The target, a DUF6924 domain-containing protein from Streptomyces (possibly a single domain of it): MSMRLPDAPYGLVIRTNRTDNDAWETVVGLIHAGIAELAELYPGQEPHPLLTFVDDPGFYELSPDQARVLIDEDQDWEQHGTVFLADFETMTAPGRTLLAVTGHSGDDDAGARWYFRLRPAAVGQVHLALSTKMSFAEFVEDVGDDGVYRY

The starting design, a 64-residue minibinder: MITKEEMIELLKEVAKEYKEKGGNDPELIKEVKEEIEELKKQSDFEFAVTGEMYPQHLINKLKR

In silico complex, binder last:
Amino acid sequence: MSMRLPDAPYGLVIRTNRTDNDAWETVVGLIHAGIAELAELYPGQEPHPLLTFVDDPGFYELSPDQARVLIDEDQDWEQHGTVFLADFETMTAPGRTLLAVTGHSGDDDAGARWYFRLRPAAVGQVHLALSTKMSFAEFVEDVGDDGVYRY
Amino acid sequence: MITKEEMIELLKEVAKEYKEKGGNDPELIKEVKEEIEELKKQSDFEFAVTGEMYPQHLINKLKR
């Protein structure tokens, strides 16, 4: 059976590494904490839900190339035109960076990178910026030498 | 944390330096002017949620 991205309403954070449920819960907590900080600074202004967290064994070991195919096939490219993978590096490395992956239908300069890493705290805001004002390529232009977008 | 007003002033300052160094990309100049006007319209909450990401991207381009 061919695999599809979930029919979910928001940006997708997809667990692709099977080996550490506690690490996954930590990553989810870090992503939520980045969003919740806004609520503390602006107590009458609640951020909208931005992300759906996907923990489905069908996506375990999904490669970035495979994710890209799924993005290309998805109907909701405003919300799913970029997805965020919680992969091996996310689960095991101290920075817990996620991999942002975009499809072929974006702003594809020749040889342009179609992925970058970002910290968990930035995932919500990056997703929102991608759906409003910044292109994926603009984020790629701003990553550091290590491929990590820092903001 | 940079405020919206501080970002507007920073963007104006960096744009001035760009022009003083001979920068003349008309599309970049237009994008910067439009972003300054958009920042003036945003509430502080909207700036905090959408972040400083796009104005910082423009600053990076102006400094190249």

The site on the target ran from Leu38, Tyr42 and the loop through His48, across a largely nonpolar stretch including Val126, Leu128, Met134, Phe139 and Tyr151, to an acidic patch of Glu138, Glu141 and Asp142. The binder met it mainly with its third helix. All structures and binding changes here were computed by a model, and none was measured. Each variant was built on the best design so far, the template, and compared with it.

The first variant changed the binder's Asp44 to Ser and Glu52 to Asp, and predicted binding stayed about level. Ser44 kept the backbone hydrogen bond to the target's Tyr42, and Asp52 added a hydrogen bond to its Tyr151. Losses elsewhere, including the backbone bond from binder Ala48 to target Gln125, may have offset that gain. The template stayed.

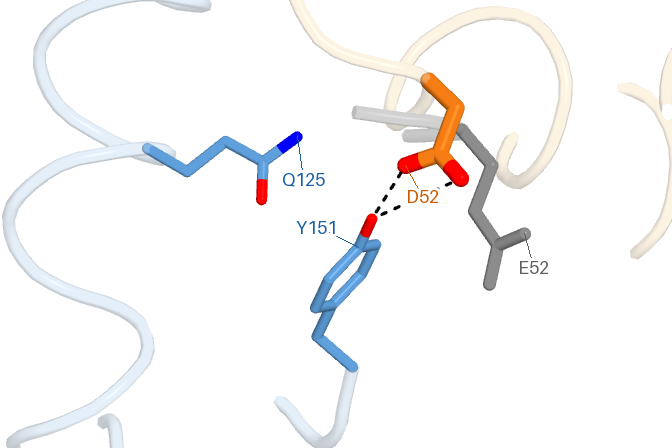
Glu52 to Asp beside the target's Gln125 and Tyr151, with the old side chain gray, the new one orange and target residues blue. The close-ups each come from a single predicted structure, whose polar contacts are dashed; the text goes by what most predictions agree on, which may be fewer bonds.

Thr50 to Val with Met53 to Leu was predicted to improve binding. Val50 kept threonine's contact with the target's Leu128 and also reached Ala129, while Leu53 settled against the same Gln125, Val126, Phe139 and Tyr151 as methionine had. Trading a hydroxyl for a methyl plausibly suited this greasy surface, and leucine has less flexibility to lose than methionine, but neither edit was tested alone. Both entered the template.

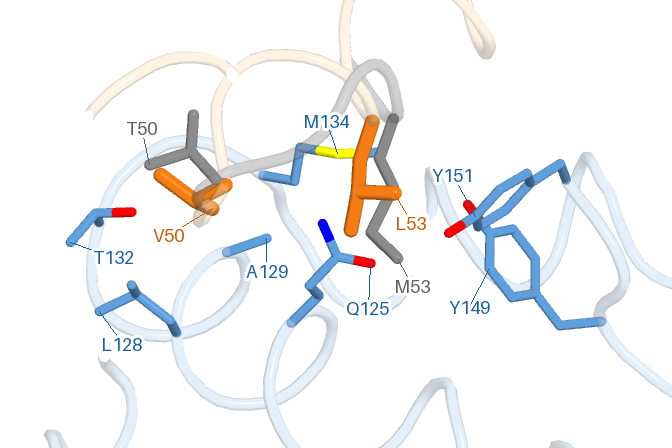
Met53 to Leu and Thr50 to Val, with target residues including Gln125, Leu128, Ala129 and Tyr151.

Next came Val50 to Leu and Arg64 to Glu, which were predicted to impair binding severely. The model could not place this binder reliably. Leucine may have been too long for valine's spot against the target's Leu128 and Ala129. Glutamate, meanwhile, brought negative charge where arginine had bonded to the target's acidic Glu141 and Asp142. Both were dropped.

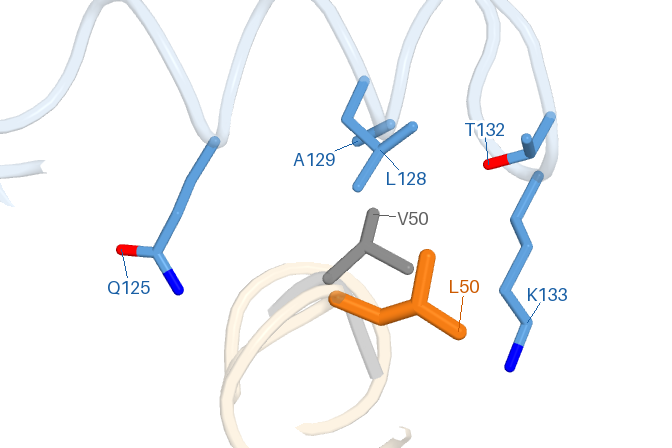
Val50 to Leu near the target's Leu128, Ala129, Thr132 and Lys133.

Glu35 to Trp, paired with Tyr54 to Val, brought a steep fall in predicted binding and left no dependable model of the complex. Glu35, in the binder's second helix, had only grazed the target's Lys133, while Tyr54 had rested on Lys133 and Met134. Tryptophan may have crowded that edge, or valine may have been too short to reach it. The template was retained.

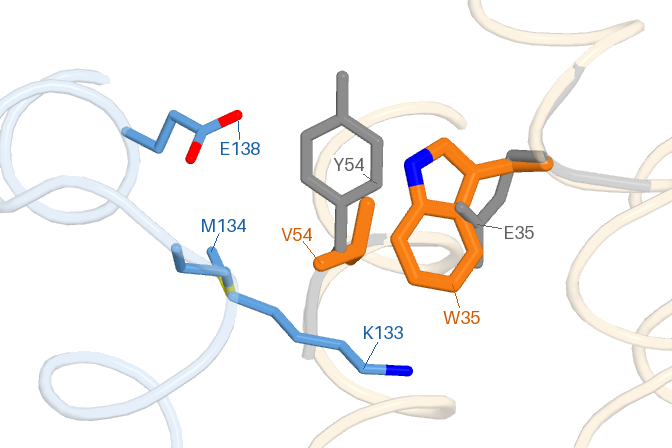
Tyr54 to Val and Glu35 to Trp, with the target's Lys133, Met134 and Glu138.

Changing Asp44 to Thr and Phe45 to Tyr was predicted to impair binding. Thr44 still touched the target's Tyr42 but lacked aspartate's backbone hydrogen bond to it. The ring at position 45 gave up Tyr42, kept the target's Gln45 and gained a hydrogen bond to its His48. This variant alone could not separate the two effects, and it was set aside.

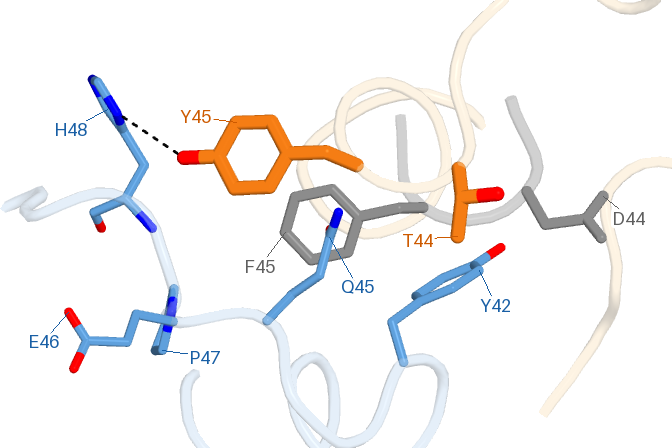
Phe45 to Tyr and Asp44 to Thr beside the target's Tyr42, Gln45, Glu46, Pro47 and His48.

With Glu35 to Tyr and Ala48 to Val, predicted binding was far weaker, and the binder's position became uncertain. Ala48 had sat against the target's Tyr42, its backbone bonded to Gln125, so a branched side chain may have pushed the helix away. An aromatic ring replacing the acid near the target's Lys133 could also have been responsible. Neither edit was kept.

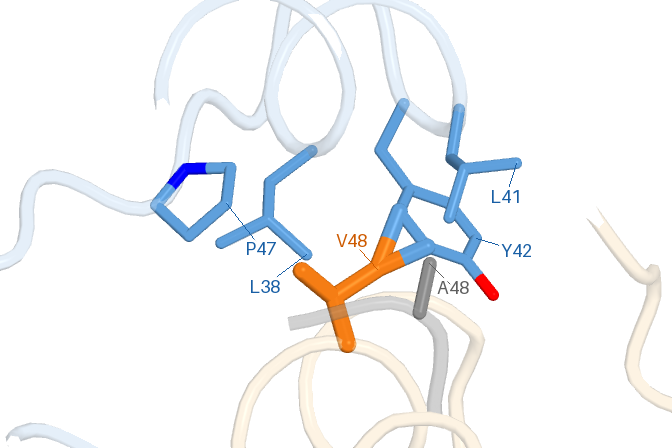
Ala48 to Val near the target's Leu38, Leu41, Tyr42 and Pro47.

His57 to Lys, on its own, was predicted to impair binding greatly. Histidine had nestled among the target's Met134, Glu138, Glu141 and Asp142, with a hydrogen bond to Asp142; with lysine, no trustworthy arrangement emerged. A positive charge looks attractive beside these acids, but the spot apparently depended on the shape and bonding geometry of a compact ring. His57 stayed.

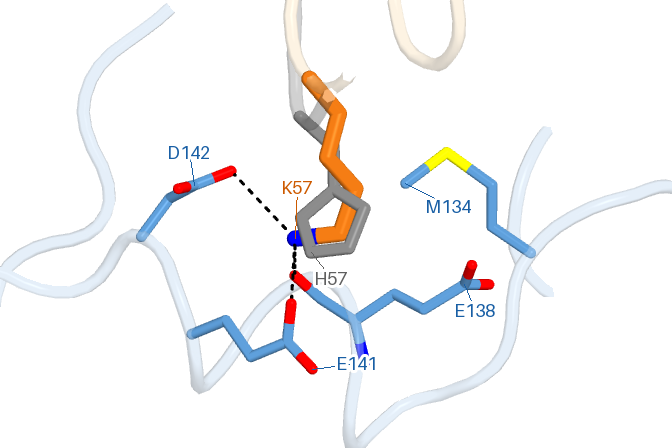
His57 to Lys among the target's Met134, Glu138, Glu141 and Asp142.

The single edit Glu52 to Ser was predicted to improve binding. In the template, glutamate had hydrogen-bonded to the target's Gln125. Serine instead lay against the target's Tyr151 and bonded to it through both side chain and backbone. A small, uncharged residue probably let the helix approach this final residue of the target chain more comfortably. Ser52 was carried forward.

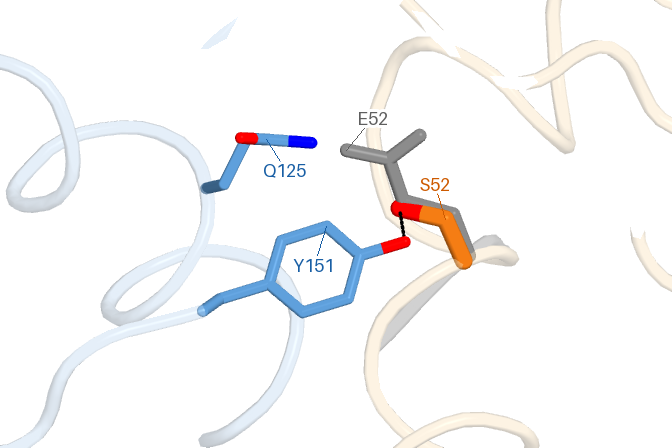
Glu52 to Ser with the target's Gln125 and Tyr151.

Tyr54 to Lys was predicted to improve binding. Tyrosine had by now been touching only Met134 on the target. Lysine kept that contact, added Lys133 and formed a salt bridge with Glu138, suggesting that a long nonpolar stem with a charged tip suited this border. The binder's His57 also gained a bond to the Glu138 backbone, although its Glu31 came close to that like-charged residue. Lys54 joined the template.

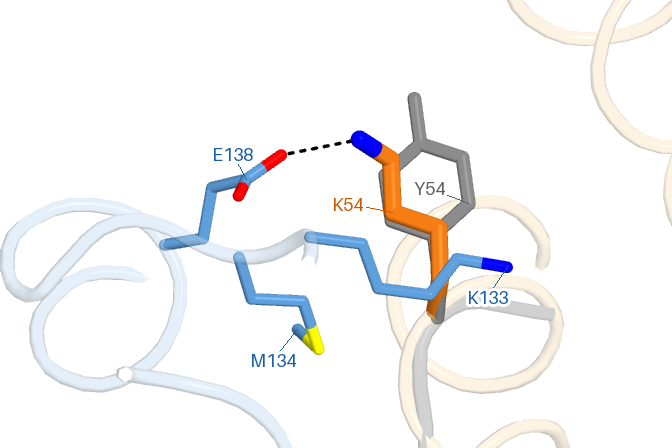
Tyr54 to Lys beside the target's Lys133, Met134 and Glu138.

Glu20 to Ala and Asn24 to Asp left predicted binding essentially unchanged. These positions, in the binder's first helix and the following loop, had no lasting contact with the target before or after. A backbone bond from binder Val49 to target Gln125 disappeared without evident cost. The template remained as it was.

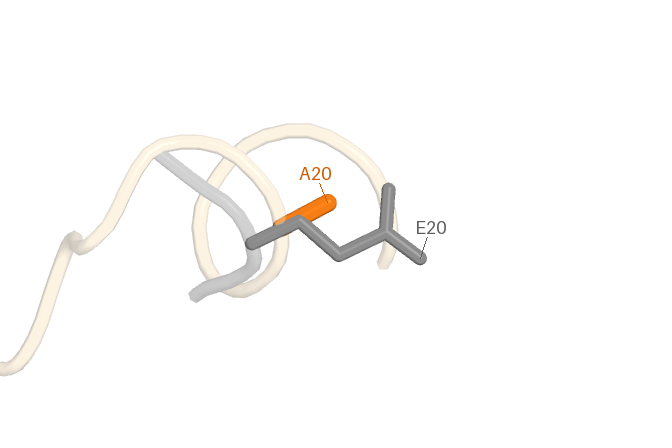
Glu20 to Ala, with no target residue close enough to be drawn.

Ala48 to Ser together with Gln56 to Phe was predicted to impair binding sharply. Ser48 preserved alanine's contacts and added a hydrogen bond to the target's Tyr42, and Phe56 leaned on its Tyr151 as glutamine had. The binder's Phe45 slipped off the target's Glu46 and Pro47, but the contacts hardly explained so large a drop. The pair was discarded.

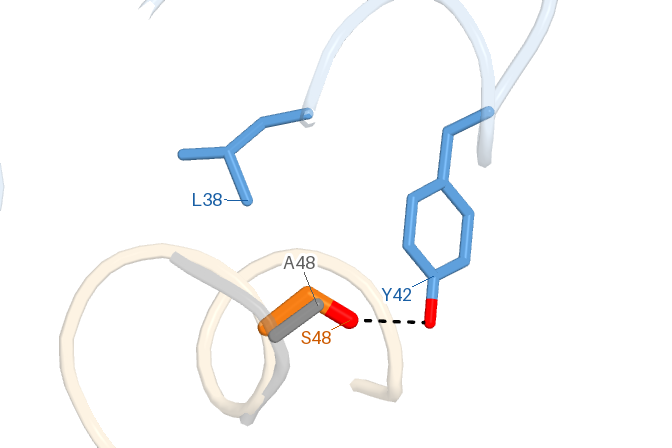
Ala48 to Ser near the target's Leu38 and Tyr42.

Replacing Phe45 with Asp was predicted to impair binding heavily. The ring had spread across the target's Tyr42, Gln45, Glu46 and Pro47, whereas aspartate reached only Tyr42. A short, charged side chain covers little surface and is costly to strip of water, which likely made it a poor match for this loop. The template kept its ring.

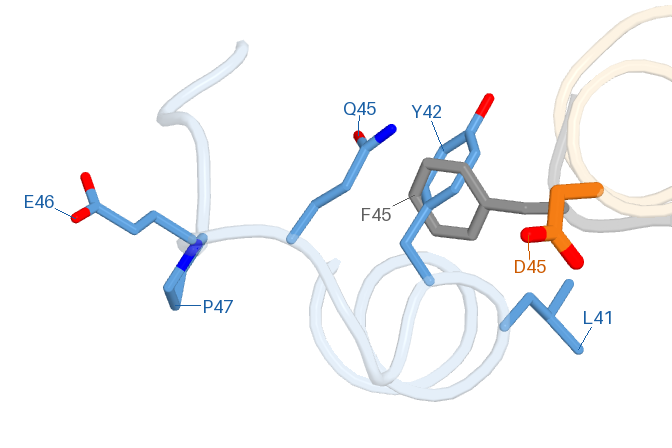
Phe45 to Asp with the target's Leu41, Tyr42, Gln45, Glu46 and Pro47.

For Ala48 to Val with Gln56 to Glu, the model predicted much poorer binding. Val48 added a contact with the target's Leu38 and Glu56 stayed on its Tyr151, while the binder's Phe45 lost touch with target Glu46. Extra bulk at 48 may have shifted the helix, or the new charge may have been unwelcome on this acidic face. Neither edit was adopted.

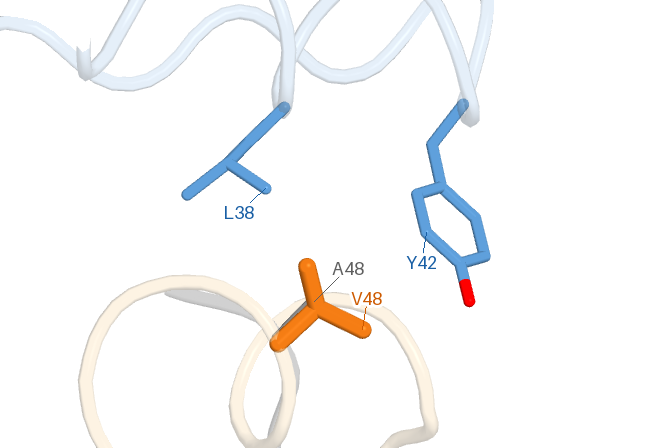
Ala48 to Val beside the target's Leu38 and Tyr42.

Phe45 to Tyr, this time with Pro55 to Gly, was predicted to improve binding. Tyrosine held the target's Tyr42 and Gln45 and exchanged Glu46 and Pro47 for His48, hydrogen-bonding to its backbone. The binder's Val49 also regained target Leu128. Position 55 had no steady partner either way, but removing a proline may have relaxed the helix, so the credit could not be assigned. Both edits entered the template.

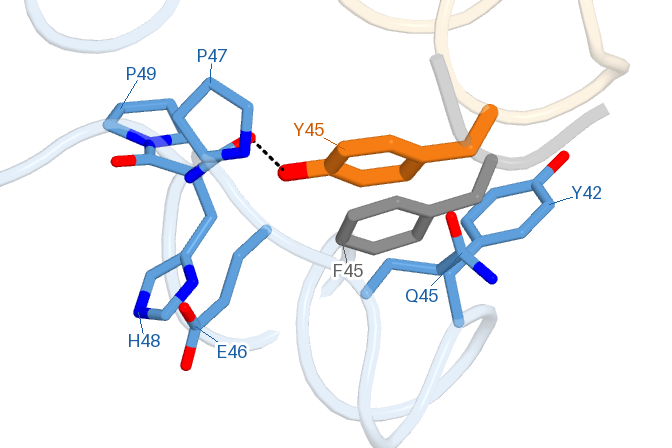
Phe45 to Tyr along the target's Tyr42, Gln45, Glu46, Pro47, His48 and Pro49.

Lys30 to Arg plus Asp44 to Thr was predicted to impair binding substantially. Position 30, in the second helix, stayed clear of the target. Asp44 had just brushed the target's Tyr42, and threonine made no consistent contact. The binder's Ser52 gained a bond to target Gln125, but its Tyr45 let go of His48, hinting at a disturbed start to the third helix. The template stood.

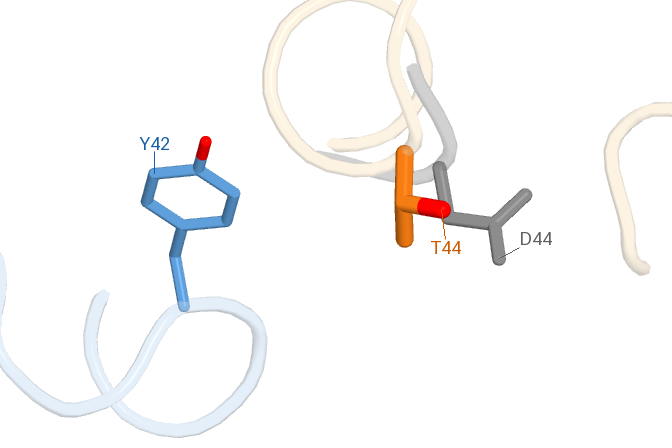
Asp44 to Thr near the target's Tyr42.

Combining Glu20 to Ala with Asp44 to Thr gave a large predicted loss of binding. Thr44 did rest on the target's Tyr42, yet the binder's Tyr45 again parted from target His48. Ala20 was away from the interface and had appeared earlier in a neutral variant, so suspicion fell on threonine. The edits were not kept.

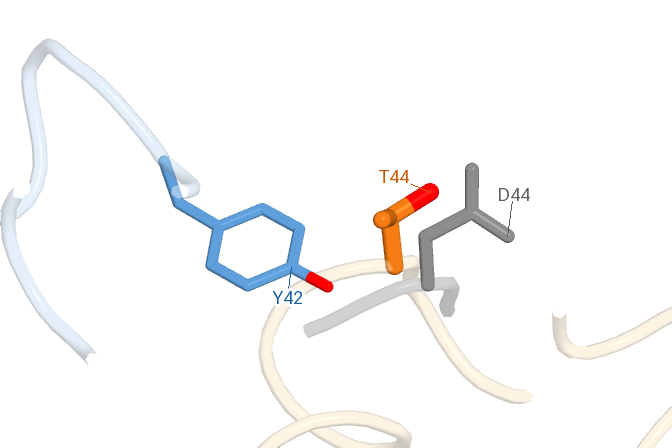
Asp44 to Thr with the target's Tyr42.

Asp44 to Thr alone was predicted to impair binding by a wide margin, showing that this edit sufficed. Threonine touched the target's Tyr42, and the binder's Ser52 gained a bond to target Gln125, so the contacts did not account for the loss. Serine had been tolerated here in the first variant, suggesting that threonine's branched shape, more than the missing charge, troubled this end of the helix. Asp44 stayed.

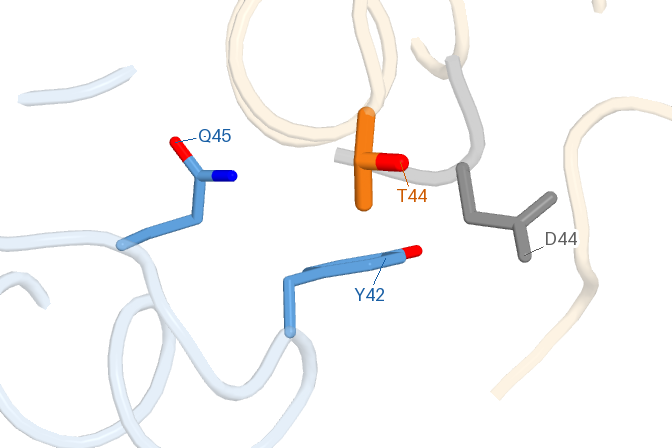
Asp44 to Thr beside the target's Tyr42 and Gln45.

The best design overall was therefore the template carrying Phe45 to Tyr, Thr50 to Val, Glu52 to Ser, Met53 to Leu, Tyr54 to Lys and Pro55 to Gly. It was predicted to bind far better than the start, with a confidently modelled interface.

Its sequence: MITKEEMIELLKEVAKEYKEKGGNDPELIKEVKEEIEELKKQSDYEFAVVGSLKGQHLINKLKR

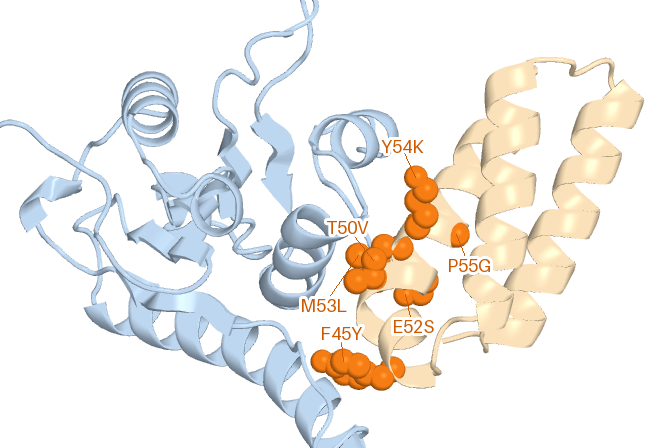
The final complex, with the target pale blue, the binder pale orange and side chains that differ from the start as orange spheres.

For this target, the predictions favored one helix spanning the site. Its center was nonpolar, with binder Val49, Val50 and Leu53 covering target Leu38, Val126, Leu128, Ala129 and Phe139. At one end, position 45 wanted an aromatic ring against the target's loop around Gln45, while a small serine at 52 suited target Tyr151. At the other, binder Lys54, His57, Asn60 and Arg64 met the acidic patch with positive charges and hydrogen bonds.

The clearest things to avoid were threonine at binder position 44, aspartate at 45 and lysine at 57, each predicted to impair binding on its own. Paired edits gave less certain warnings against anything larger than alanine at 48, aromatics at 35, leucine at 50, valine at 54, phenylalanine or glutamate at 56, and an acid at 64.